The binder covers a broad patch on methylmalonyl-CoA epimerase, a mitochondrial enzyme from Protostomia. Strands and loops of the target supply hydrophobic side chains and histidines, while short helices and other loop positions add prolines, glycines and several charged residues.

Target sequence: MLGKLNHVAIACSDLDKTAKFYRDLGVKVSETVPLPEHGVYTVFVNFGNTKIELLKPYGDKSPIEGFLKKNKDGGIHHVCIEVPKIEEAMKKVKEMGVRTLTETTKIGAHGKPVVFLHPKDCGGVLVELEQE

Starting design, an 87-residue minibinder: SEIEEKLSKMSPAARELAEKLIEEFKNNKSFQFMAWIMADMYLDFEAEEEDGEYVNEYGISEEELAQIQKVLNLFWDLRQEAEKQNQ

In silico complex, binder last:
């Protein structure tokens, strides 16, 4: 029913230091990329089977500022799980009593249908389901 | 409009927050921006208030946040439809 873990997103208090940590371990680490429409800078740490997405705020109204105020050293912000058939996955999670943040899927940043699950129904973590 | 009707039914605090967020989204913020903001607001509730009701830093209930979520989803959908008509 589920595919692979696409990424784990980590909000960082110090993006450059965290990126250097993984680079020093010998992991493939991308350059820092600004995403103004999402209000963040990103770095990808690629393990081959999945990736870590490192985030820090971009601009004055970044959507992760609140998270970082509550988690001053940073932490896991969200996880993205691929699913083979997102409409079936959404139906299944709703049958399990898990709320979604939208009533329908939306097109995500990768051009594929996504749905976000209510974090209070997912152990306190924001979960994104993304169509393979 | 349907958005104005929904806003008129909200408490003053919830309406103010909803209107602020709608204004933010008029500046072409992505859907991910909205989802991340809503998740943060849902997680910003204190456990065990004096009367057992959870509130966030904006002074609104979780039920009021759900009302805001629905209005933001509607706003996003209407904007996407308007963009299709202009193509």
């Amino acid at each position: 029913m589920l595919g692979k873990l696409n990424h784990v997103a980590i909000a960082c208090s110090d993006l450059d230091k965290t990126a250097k940590f993984y680079r020093d371990l010998g992991v493939k680490v991308s350059e820092t990329v600004p995403l103004p429409e999402h209000g963040v800078y990103t770095v990808f740490v690629n393990f081959g089977n999945t990736k870590i997405e490192l985030l820090k705020p971009y601009g004055d109204k970044s959507p992760i500022e609140g998270f970082l105020k509550k988690n001053k050293d940073g932490g896991i912000h969200h996880v993205c799980i691929e699913v083979p058939k997102i409409e079936e996955a959404m139906k299944k999670v709703k049958e399990m009593g898990v709320r979604t943040l939208t009533e329908t899927t939306k097109i995500g940043a990768h051009g594929k249908p996504v749905v976000f699950l209510h974090p209070k129904d997912c152990g306190g973590v924001l979960v994104e389901l993304e169509q393979e | 409009s349907e958005i104005e009707e929904k806003l008129s039914k909200m408490s003053p605090a919830a309406r103010e927050l909803a209107e602020k967020l709608i204004e933010e989204f008029k500046n072409n913020k992505s859907f991910q921006f909205m989802a991340w903001i809503m998740a943060d607001m849902y997680l910003d509730f204190e456990a065990e208030e004096e009367d057992g009701e959870y509130v966030n830093e904006y002074g609104i209930s979780e039920e009021e946040l759900a009302q805001i979520q629905k209005v933001l989803n509607l706003f996003w959908d209407l904007r996407q439809e308007a963009e299709k008509q202009n193509q």

Nothing here is measured: both the structures and the effects of each change come from computational prediction.

In the starting model, the binder's third helix supplies most of the interface, with its W36 lying among target V40, L55, P63, I64, H77, H78 and F116. The fourth helix runs past target L101, T102 and K106. Each step alters the current lead, the best design so far, and is judged against it. Changes always refer to binder residues.

The first step, A39M, is expected to make little difference. The alanine, in the third helix, rests against target P119 and L126. Methionine keeps both and also reaches target H77. There appears to be room for a longer side chain but no reward for it, so A39 stays.

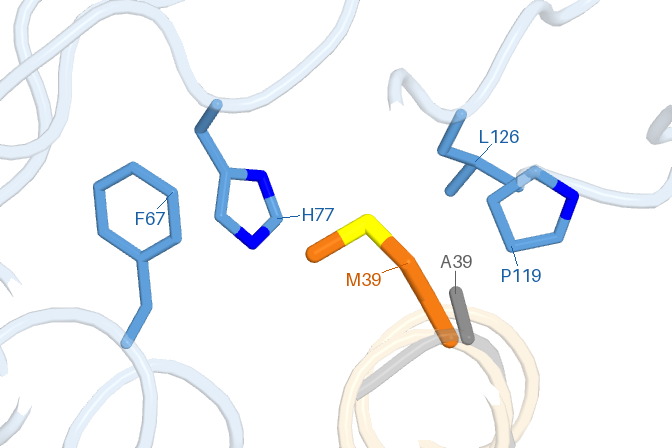
A39M beside target F67, H77, P119 and L126, with the old side chain in gray, the new one in orange and target residues in blue. In every panel, a dashed line is a polar contact in that particular model; the text goes by what most predictions agree on, which may be fewer bonds.

With I37K, the design is predicted to bind better. Both residues lie against target P63 from the third helix, and binder F31 gains a contact with target V114. Lysine may preserve the packing through its hydrocarbon stem while offering water a charged tip, though the contacts do not settle the cause. This design becomes the current lead.

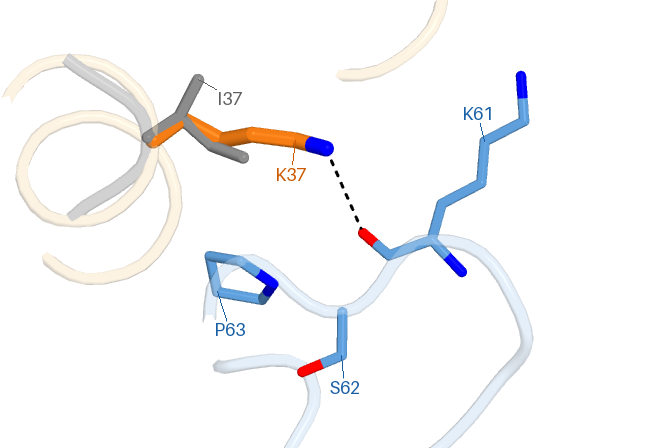
I37K with target K61, S62 and P63.

F33Y is expected to help. In the current lead, this third-helix phenylalanine touches target H38, G39 and P63. Tyrosine retains all three and adds target S62. A ring tipped with a hydroxyl plausibly suits this partly polar site, and Y33 is carried forward.

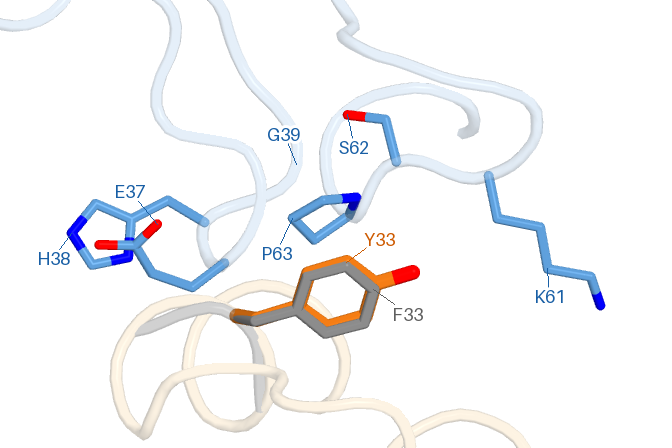
F33Y among target E37, H38, G39, K61, S62 and P63.

The F31E variant is predicted to bind worse. At the start of the third helix, the phenylalanine fits against target T102, K106, V114 and F116, of which glutamate keeps only K106. Elsewhere, binder N73 gains target E103, but binder Y33 leaves target S62 and binder E62 loses its salt bridge to target R99. A nearby lysine apparently cannot compensate for putting a charge where a ring covered nonpolar surface. F31 stays.

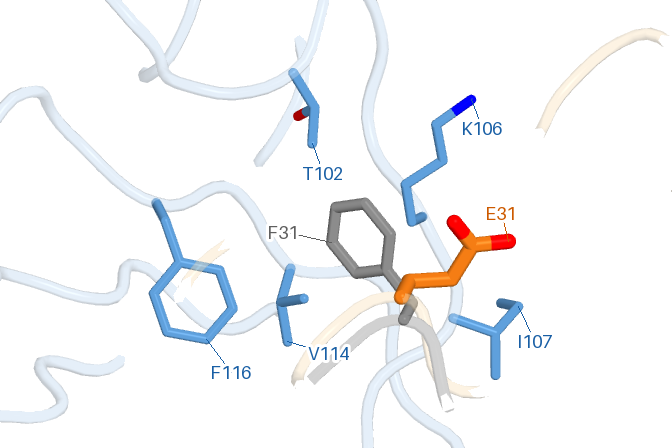
F31E with target T102, K106, I107, V114 and F116.

Q32D leaves predicted binding about where it is. The glutamine, in the third helix, touches target H38, G108 and A109 and hydrogen bonds to the A109 backbone. Aspartate keeps its hold on A109 and trades the other two contacts for target F116, but it also sits near the like charge of target E128. Binder Y33 loses target S62 as well. Gains and losses may cancel, and the change is not kept.

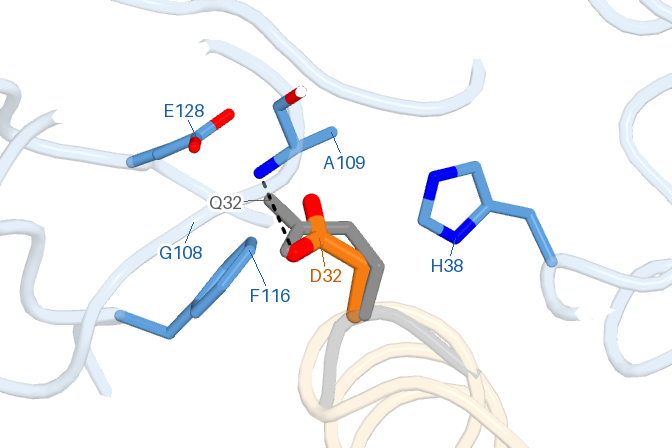
Q32D near target H38, G108, A109, F116 and E128.

The combination I22M/Q69M/N73D is predicted to bind better. Binder position 22, in the second helix, has no consistent target contact with either side chain. In the fourth helix, Q69M gives up both packing and a hydrogen bond at target L101. N73D also drops a hydrogen bond to the L101 backbone, but the aspartate touches target T102, bonds to the backbone of target E103 and forms a salt bridge with target K106.

Meanwhile, binder M38 settles against target L101 and the backbone of binder Y42 bonds to target K120, while binder E24 and Y33 ease away from target K61 and S62, respectively. An acid next to the target's lysine is an appealing explanation, but no variant separates the three changes. All three enter the current lead.

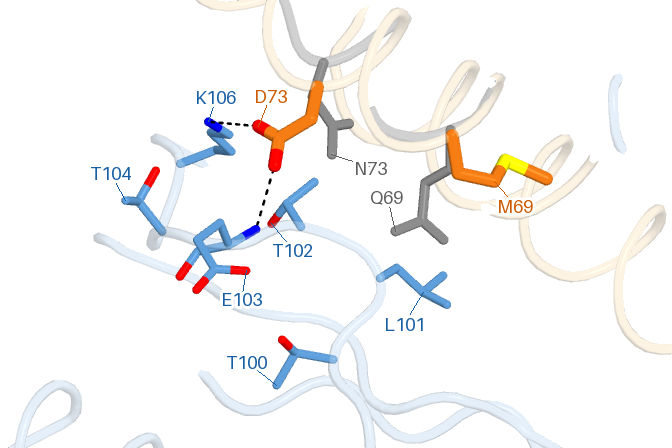
N73D and Q69M alongside target T100 to T104 and K106.

Y33A is expected to hurt badly. The tyrosine spans target H38, G39 and P63, and with alanine the binder can no longer be placed reliably on the target. A methyl group is probably too small to bridge those two stretches of the target as phenylalanine and tyrosine do. Y33 is retained.

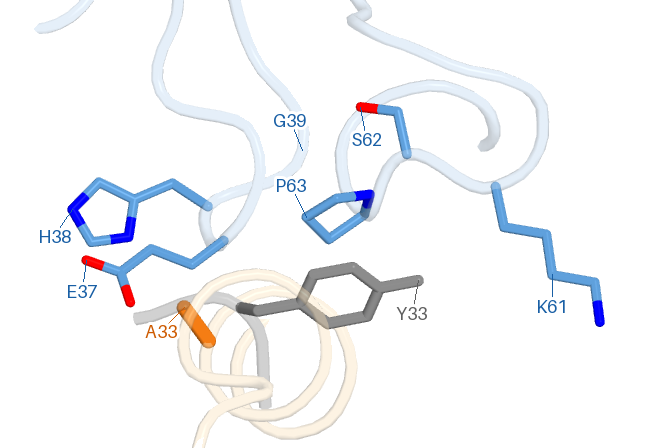
Y33A, laid onto the earlier design's pose, with target E37 to G39 and K61 to P63.

K29R is predicted to be roughly neutral. From the loop before the third helix, the lysine only grazes target E37. Arginine makes a hydrogen bond to the backbone of target P36, while binder Q32 loses its bond to target A109. This looks like an even exchange, and the current lead stands.

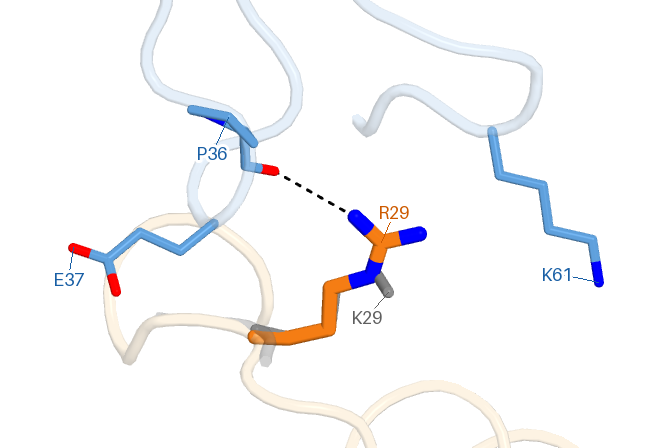
K29R with target P36, E37 and K61.

The Q32M variant is predicted to bind about as well as the current lead. Methionine preserves the contacts with target H38, G108 and A109 and adds F116, but gives up the hydrogen bond to A109. Binder W36 also loses touch with target I64. Since an amide, an acid and a nonpolar side chain fare alike, binder position 32 seems tolerant. Q32 remains.

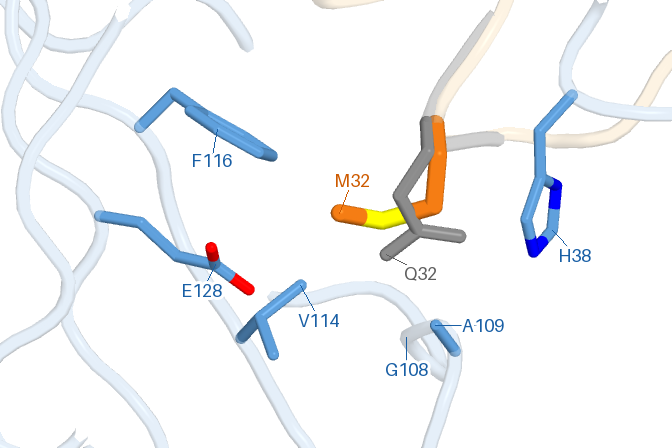
Q32M among target H38, G108, A109, V114, F116 and E128.

With Y42E, the design is predicted to bind far worse. Late in the third helix, the tyrosine lies against target L101 and H118, and its backbone bonds to target K120. The glutamate variant has no dependable bound arrangement, so its contacts cannot be read. Glutamate has the same backbone, which points to the lost ring or the added charge as the likely cause. The change is dropped.

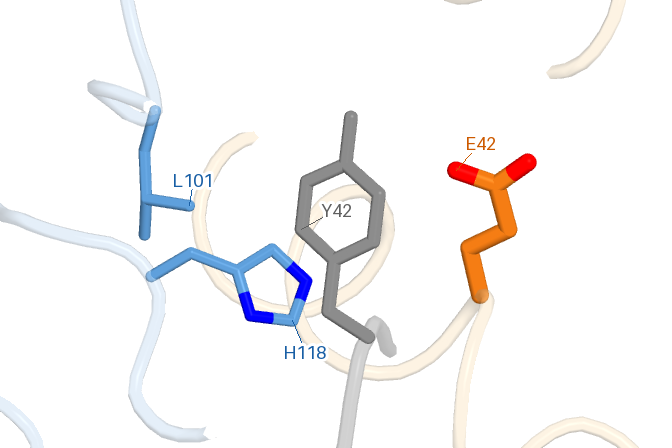
Y42E beside target L101 and H118.

E24W is expected neither to help nor to hurt. The glutamate, in the second helix, only brushes target K61, whereas tryptophan rests against it. Contact with one flexible lysine at the edge of the site probably offers little, and E24 stays.

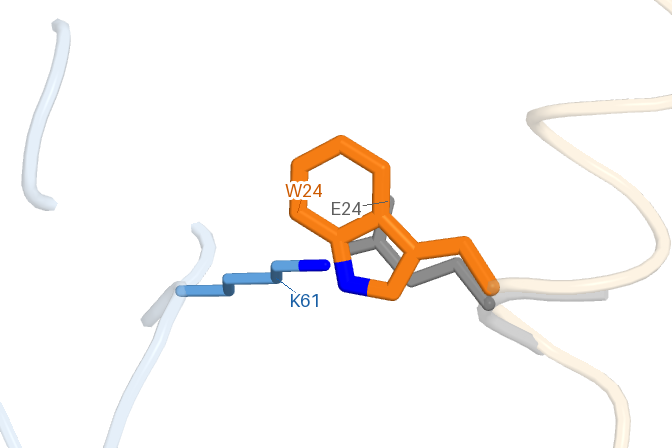
E24W next to target K61.

At the same position, E24I is expected to hurt. Isoleucine makes no lasting contact with the target. Glutamate can attract target K61 by charge and tryptophan can lie along it, while a short branched side chain may do neither. The original contact is so faint, however, that it explains the result poorly. The current lead is unchanged.

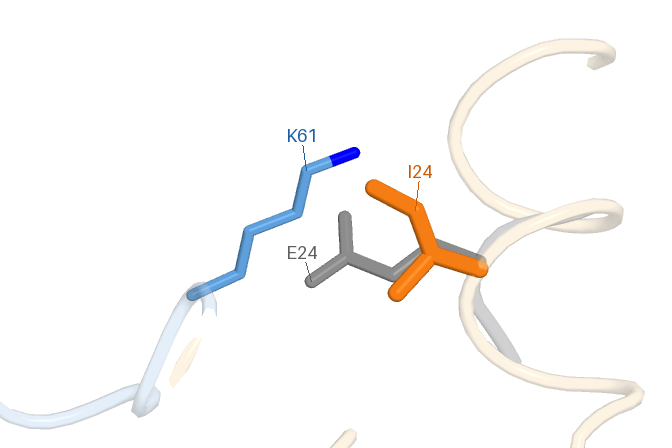
E24I next to target K61.

E24P/D40N/L43R is predicted to bind much worse. Binder P24 has no stable target contact, and proline tends to disrupt helices. In the third helix, D40N keeps target G66 but exchanges a salt bridge with target K70 for a hydrogen bond to the backbone of target F67. L43R keeps target P119 and swaps G124 for F67, bringing a charge into a nonpolar spot.

Binder K29 gains contacts with target P36 and E37, while binder S30 loses its packing against target H38 and binder Y42 its bond to target K120. Any of the three changes could be responsible, and none is kept.

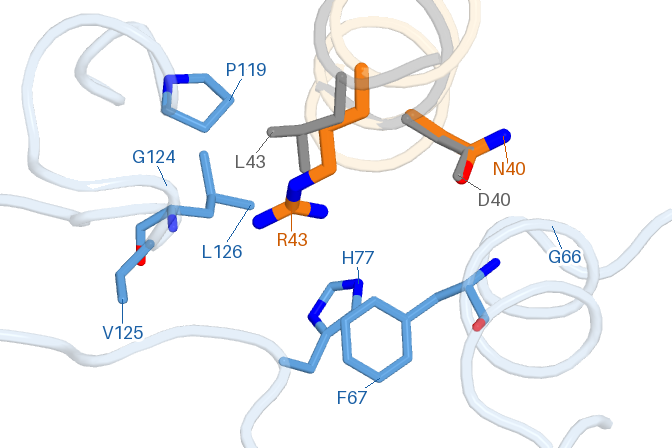
L43R and D40N with target G66, F67, H77, P119 and G124 to L126.

F31E, now made in the updated lead, is expected to hurt severely. Glutamate stays against target K106 and picks up I107, including a hydrogen bond to its backbone, but abandons T102, V114 and F116. Binder N28 gains a bond to target E37 as binder S30 loses its backbone pairing there, and binder Y33 and A39 lose target G39 and P119, respectively. The results in both backgrounds suggest that polar contacts are no substitute for the ring's hydrophobic packing. F31 is retained.

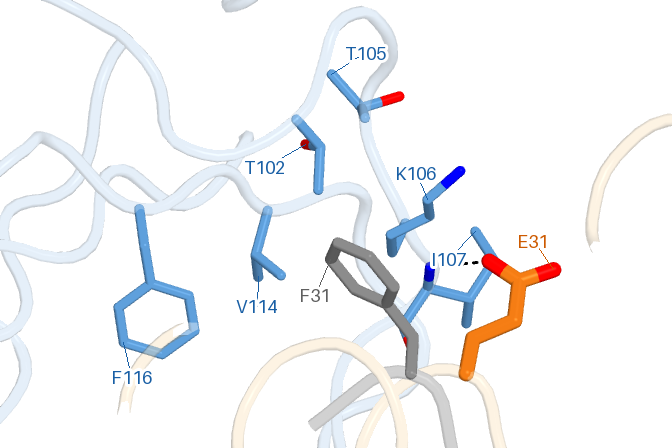
F31E among target T102, T105, K106, I107, V114 and F116.

The Y33F/M38I/D40T variant is predicted to bind far worse. All three changes lie in the third helix. Phenylalanine keeps the tyrosine's contacts with target H38, G39 and P63, isoleucine loses target L101, and threonine stays against target G66 without the salt bridge to K70. Binder S30 loses hydrogen bonds to target E37 while binder N28 gains one. Binder A39 leaves target P119, and binder Q32 picks up target F116 and E128.

The earlier F33Y step suggests that reversing it costs something, and two new beta-branched residues may strain the helix. The blame cannot be divided from this step, and the set is discarded.

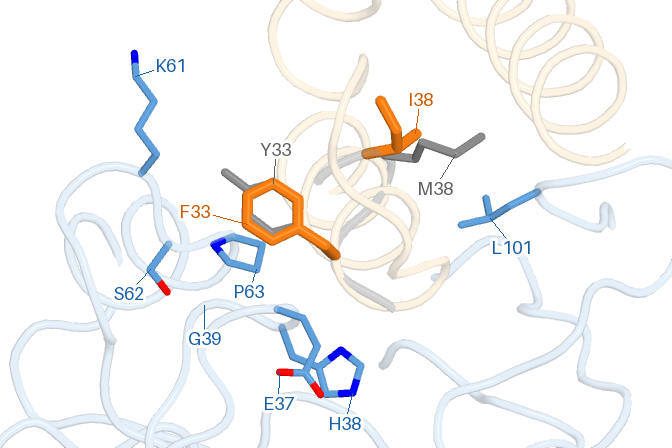
Y33F and M38I with target E37 to G39, K61 to P63 and L101.

M38H is expected to hurt. The binder's methionine reaches target L101, while histidine finds no steady partner. Binder M69 takes up contact with L101, and binder E24 and Y33 regain target K61 and S62, but binder W36 loses target I64. A flexible nonpolar chain may fit against the leucine more readily than a polar ring or a short branched group. M38 stays.

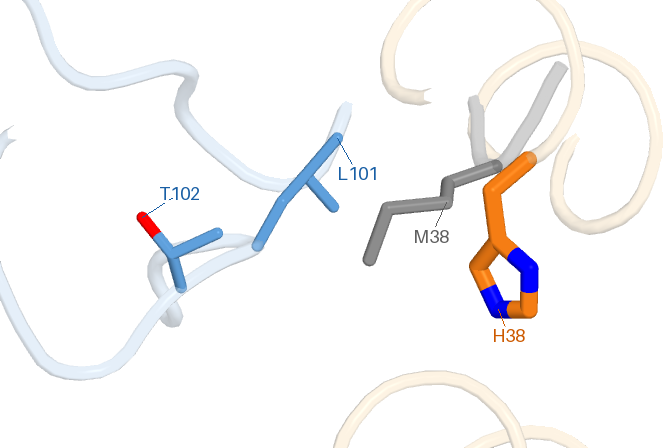
Binder M38H beside target L101 and T102.

The best design overall carries I22M/F33Y/I37K/Q69M/N73D. It is predicted to bind far better than the starting design, and its interface is modelled with confidence.

Final sequence: SEIEEKLSKMSPAARELAEKLMEEFKNNKSFQYMAWKMADMYLDFEAEEEDGEYVNEYGISEEELAQIMKVLDLFWDLRQEAEKQNQ

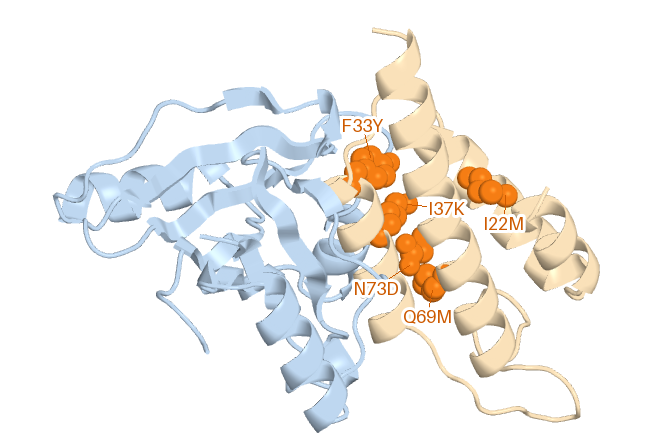
The final complex, with the target in pale blue, the binder in pale orange and the side chains that differ from the start as orange spheres.

Against this target, the predictions favor a helix that presents several aromatic side chains. On the binder, that means phenylalanine at 31 for target V114 and F116, tyrosine at 33 between target H38 and P63, and tyrosine at 42 against target L101 and H118. Binder W36 sits at the heart of the modelled interface and binder S30 pairs with the backbone of target E37, although neither is varied. Lysine is preferred to isoleucine at binder position 37, and methionine to histidine at 38.

Around this core, the favored model sets acids against the target's lysines, with binder D40 facing K70 and binder D73 and D77 facing K106, though none is tested alone. Added contacts from binder positions 24, 29, 32 and 39 bring no predicted gain. The predictions argue against glutamate at binder position 31 or 42, alanine at 33 and isoleucine at 24. Less directly, they also argue against combinations that remove the D40 salt bridge while putting proline or beta-branched residues into the helices.